Scientist: This site sets exposed hydrophobic side chains among small polar residues and open backbone, with acidic groups at one edge. How does a binder cover the greasy part while satisfying the polar rim? The target is a PEP-CTERM protein-sorting domain-containing protein from Leptolyngbyales, and the binder is a 78-residue minibinder.

Target sequence: MTAFGLGASTSCIGAFEGNDAQGNGTGALFNQLSTGVFNGLTNWEFVGKSDEGAFNAPGGSSGTWNIATSINSPFVLSLKAANSWSAYFFENADALAVFGGTWETDGVSTNKRGIAQDLSHATIYRAIVDAPPPKSVPEPGMAAALGVFAVGALGRLKQKRLG

Starting binder: MWIVRMKETPLARLFMELMKAEVDRLRRRKGSRASKDARGIYFDFENMEIYLASDNFAKSLAKFARELFGVIEVRKVD

Here is the predicted structure of the unmutated complex.
């Protein structure tokens, strides 16, 4: 799973059987998040599910997702397909806001022949952190001196706001 | 089809390059049934434009780009 501008997820959990989240944000995923499974973060806001209009993730075994209000904190994108779900953590969304990305169900659910199953829905939670100093939108040049370039799977986008 | 034209800045150009790389990887996935919206994303680096088939995706991108990079124009074609 990717976030445009950040690249691949930092880490993931799953696959798990059953459903990840109810429409009110309770369920197995929220219980896991509350344990601090991702970077010790225990305080999470339910953003919503794609099949309930909170954001867009069209069906199929792969695609894009997008959200009308960009995410500017660490967040989790959970994918449910068939009777399984996996959750993908993006730690660097506080460095560069995120409006969307890519997804695939290969790591979520495959049939006996290894064929990835169609997405039923996606779910987003964002971490609730104390208000850090507002990140600046750097001008080119000065931001580059801060070494905030990160591309690809890990660390690529922390301080990419070097622009 | 929607077109989002961004202000030419180094940050906006880098974002377009990274987004294109992820869209291209998605298009090349063997044996996947990619969503129609994923196939309807195109890039014009000469004009700093992204072409989008999806209304919702275009609205989300335009809001994001306006807030972060600056947007010169959002228009619908066809």

Colleague: The binder's first and third helices meet around target F4 and F99, while a loop runs alongside target S61 and S62. All structures and binding effects here are computed, and none is measured.

Scientist: Imagine a mutant with the binder swaps L11A+R33F. How does its affinity compare?

Colleague: Predicted affinity is far lower, and no reliable pose emerges. L11 only grazes target V137, but R33 hydrogen-bonds to target S61 and pairs with D118. Phenylalanine cannot form that salt bridge, which may contribute.

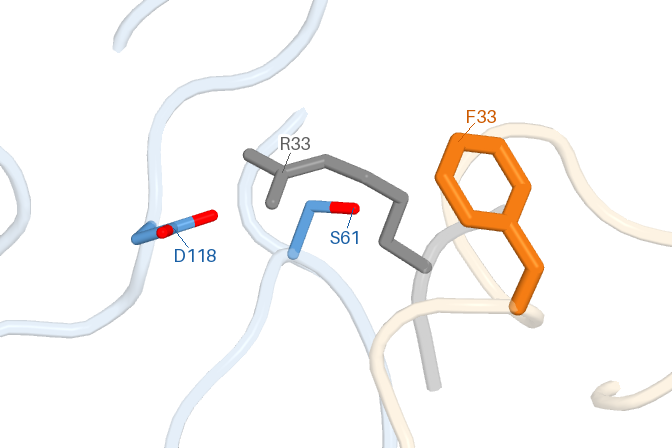
R33F near target S61 and D118, with the old side chain gray, the new one orange and target residues blue. Only one of the repeated predictions is pictured each time, with dashes for its possible hydrogen bonds; some don't hold up in repeat predictions, and the text doesn't count them.

Scientist: Rate L26G+I41Q+L61Y: helps, hurts or neutral?

Colleague: It hurts badly in the prediction, leaving placement uncertain. Binder L26 rests on target S62, G63 and T102, and L61 on F99, while I41 brushes T64. Glycine removes packing and tends to loosen helices, and the other swaps add polarity. Any could be responsible.

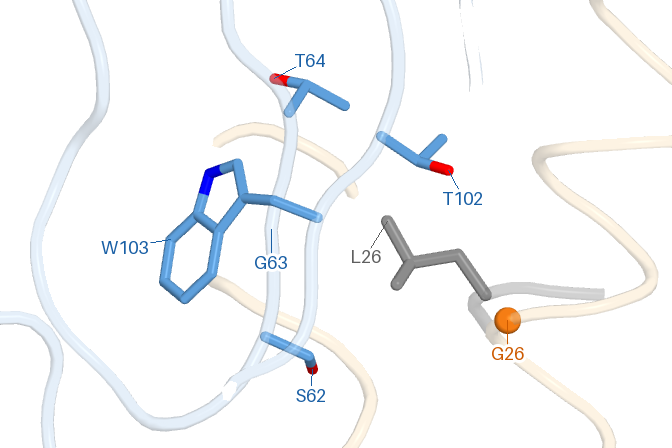
L26G overlaid on the earlier pose, near target S62, G63 and T102.

Scientist: Does E22A+L26I+K63R cost us any binding?

Colleague: Yes, a great deal is predicted lost, with no dependable pose. Binder E22 lies against target T2 and F4, and K63 hydrogen-bonds to T69. Isoleucine and arginine preserve their predecessors' chemistry, so changed shape, or alanine's shorter reach, may be the trouble.

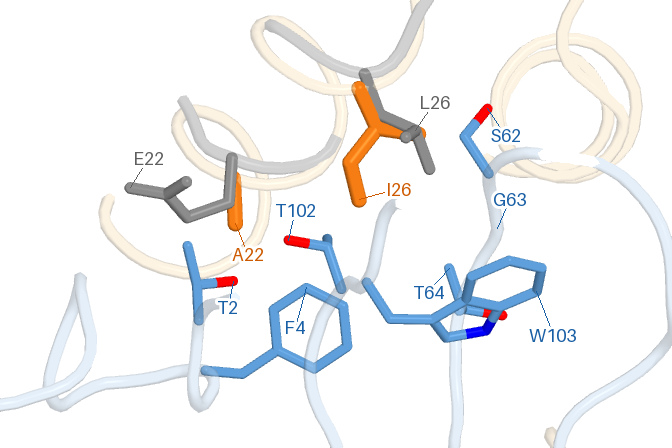
L26I and E22A overlaid on the earlier pose, near target T2, F4, G63 and T102.

Scientist: How would V23T+R29L+D37T compare?

Colleague: Its computed affinity is much lower, without a settled pose. Binder V23 touches target F4, D37 touches P58, and R29 pairs with E104 and D106. Putting a hydroxyl beside an aromatic ring and removing the acids' partner are both plausible penalties.

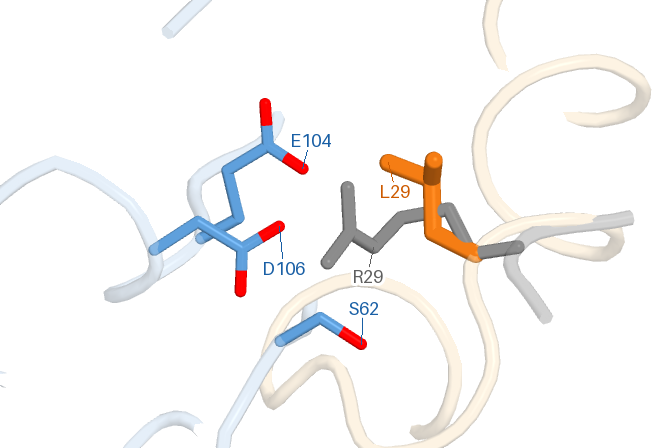
R29L overlaid on the earlier pose, near target E104 and D106.

Scientist: What is your rating for L11I+I41A?

Colleague: It hurts heavily, as modelled, and no clear pose remains. These residues only skim target V137 and T64, so contacts explain little. I41 sits in a binder strand and might support the fold.

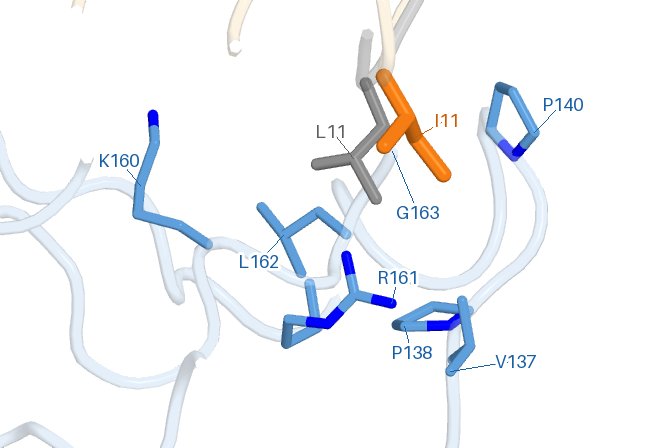
L11I overlaid on the earlier pose, near target V137 and P138.

Scientist: Is there a cost to L61F+F69H?

Colleague: Yes, a large predicted loss, with no trustworthy placement. Binder L61 meets target F99, where a rigid ring may fit poorly. F69 has no lasting target contact, so histidine could instead disturb the binder's own packing.

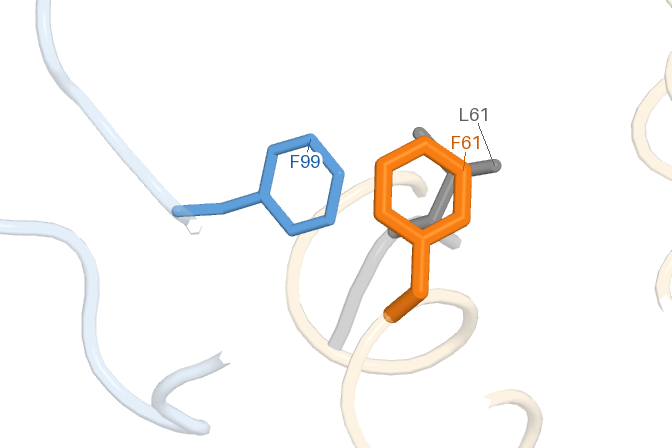
L61F overlaid on the earlier pose, beside target F99.

Scientist: Picture L11K+S60N+F69L. Where does affinity land?

Colleague: Far lower, by prediction, and the pose is unresolved. Binder S60 hydrogen-bonds to target N66 and the I67 backbone, a spacing that the longer asparagine may not suit. L11 and F69 have little or no target contact, but their swaps cannot be excluded.

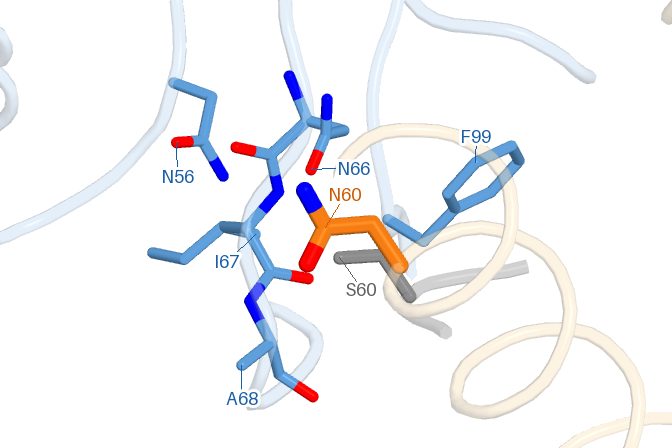
S60N overlaid on the earlier pose, near target N66 and I67.

Scientist: Does S35H+N56W+L68E help or hurt?

Colleague: It is predicted to hurt severely, giving no convincing pose. Binder S35 bonds backbone to backbone with target S62, binder N56 hydrogen-bonds to target N56, and L68 grazes target L96 and V137. Added bulk, or a charge near those hydrophobic residues, could explain it.

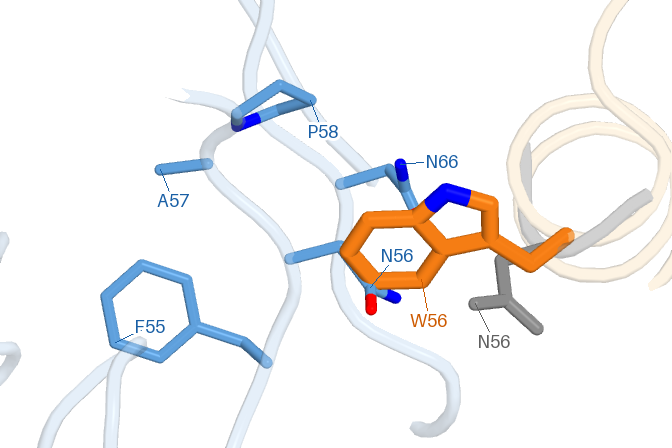
N56W overlaid on the earlier pose, near target N56, P58 and N66.

Scientist: Do we give up binding with L11R+L18R?

Colleague: No, it gains predicted binding and becomes the working design. Where L18 simply packs against target G5, R18 hydrogen-bonds to its backbone, and R11 makes no persistent contact. Glycine leaves its backbone accessible, which plausibly suits a long donor, though neither swap appears alone. The gain comes despite binder R29, A38 and K63 losing their respective links to target E104, G63 and T69.

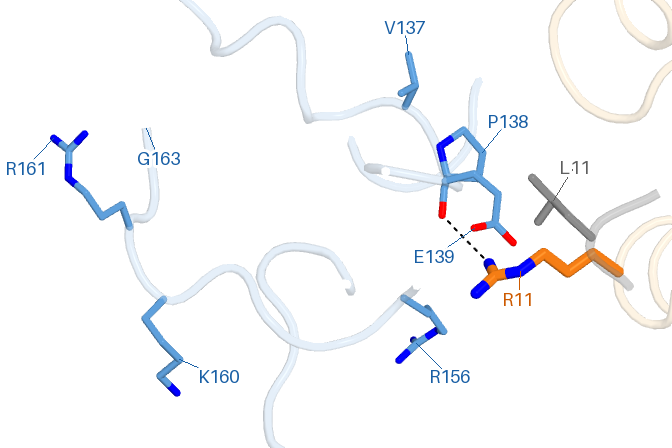
L11R near target V137, P138 and E139.

Scientist: Suppose only F15A differs from that working design. How does it compare?

Colleague: Predicted affinity falls sharply, and the model cannot place the binder reliably. F15 covers target F4, G5 and F99. This lone swap implicates the ring directly: a methyl group probably leaves a hollow in the hydrophobic center.

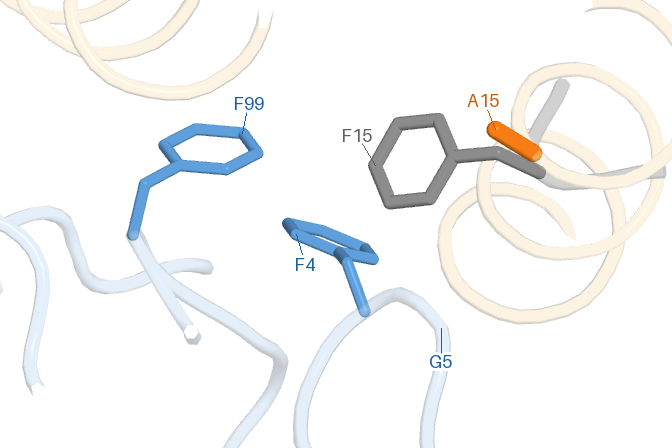
F15A overlaid on the earlier pose, near target F4, G5 and F99.

Scientist: How do you rate E22Q+D37G+F57Y?

Colleague: It hurts greatly in the model, with no firm pose. Binder F57 nestles among target F4, T64, N66 and F99, where a hydroxyl might be crowded. The other swaps alter contacts with target T2, F4 and P58, so the cause stays open.

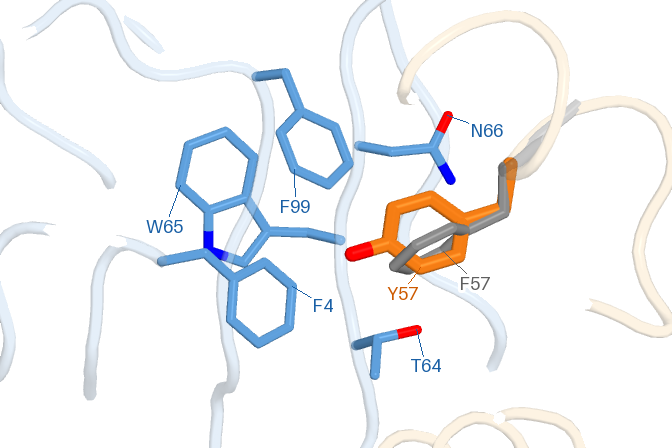
F57Y overlaid on the earlier pose, among target F4, T64, N66 and F99.

Scientist: Does R29Y+R33Y+N56S cost anything?

Colleague: Yes, much predicted binding is lost. Y29 packs against target S62 and E104, Y33 makes backbone hydrogen bonds with S61 and S62, and binder K63 reaches the target A68 backbone. However, the salt bridges to target D106 and D118 vanish, binder S56 scarcely reaches target N56, and R18 loses its bond to target G5. The new contacts apparently cannot compensate.

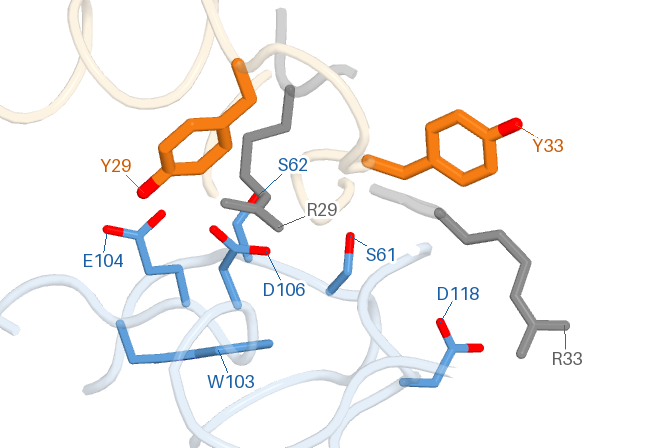
R33Y and R29Y near target S61, S62, E104, D106 and D118.

Scientist: Imagine E22D+K30H+S32K. How does affinity change?

Colleague: It is predicted to be higher, so this becomes the working design. D22 keeps the packing on target T2 and F4 and adds a hydrogen bond to T2. Unlike K30, H30 engages the target, touching S62 and hydrogen-bonding to E104. Binder R29 regains target E104, and A38 regains G63. These gains may outweigh the bonds that binder positions 32, 33 and 60 lose to target S62, S61, D118 and I67, but no swap earns sole credit.

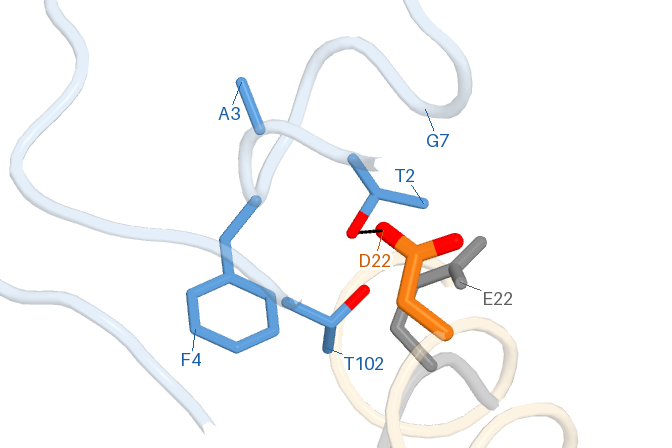
E22D near target T2 and F4.

Scientist: And R27K: helps, hurts or neutral?

Colleague: It helps predicted binding and joins the working design. Neither side chain contacts the target steadily, and the hydrogen bond between binder N56 and target N56 disappears. The contacts do not explain this gain.

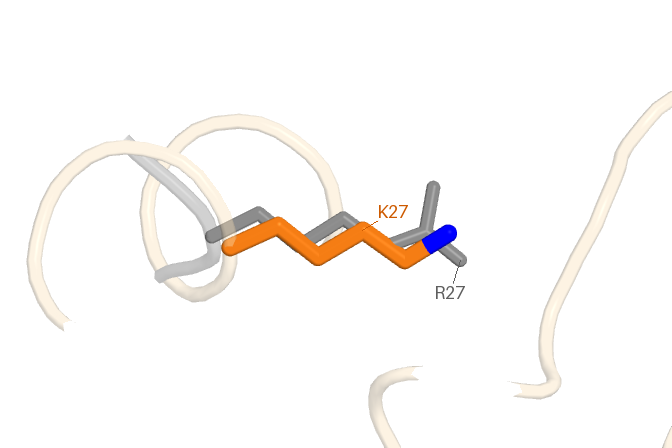
R27K, with no target residue close enough to draw.

Scientist: Does K27E+R29K cost us binding?

Colleague: Yes, predicted binding drops, so the working design stands. K29 still pairs with target E104 but misses D106, probably because lysine cannot span both as arginine does. E27 makes no steady contact, though its negative charge could matter. Binder N56 recovers its hydrogen bond to target N56.

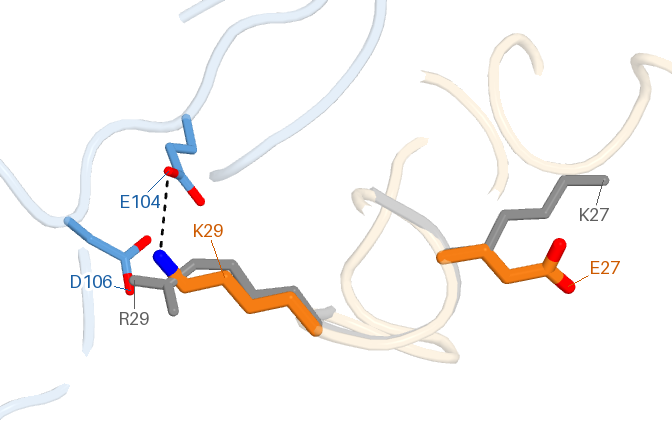
R29K and K27E, with target E104 and D106.

Scientist: Which design is best overall?

Colleague: The one carrying L11R+L18R+E22D+R27K+K30H+S32K. It is predicted to bind far better than the start, with a confidently modelled interface.

Final binder: MWIVRMKETPRARLFMERMKADVDRLKRRHGKRASKDARGIYFDFENMEIYLASDNFAKSLAKFARELFGVIEVRKVD

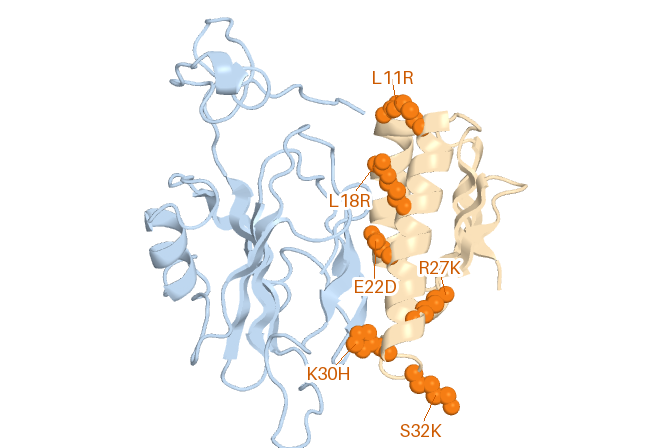
The final complex, with the target pale blue, the binder pale orange and changed side chains as orange spheres.

Scientist: So what does this target want?

Colleague: The predictions favor a hydrophobic center over target F4 and F99: phenylalanines at binder positions 15, 57 and 64, supported by M19, V23 and L61, with L26 against target G63 and T102. F15 has the most direct evidence.

Around it, they favor polar groups with suitable reach: binder R18 to the target G5 backbone, D22 to T2, H30 to E104, S60 to N66, and R29 spanning E104 and D106. The binder loop lies along target S62 through backbone hydrogen bonds.

They argue against shrinking F15 and, less certainly because swaps come bundled, against reshaping the other central side chains or replacing R29. Positions with little target contact are not automatically free to change either.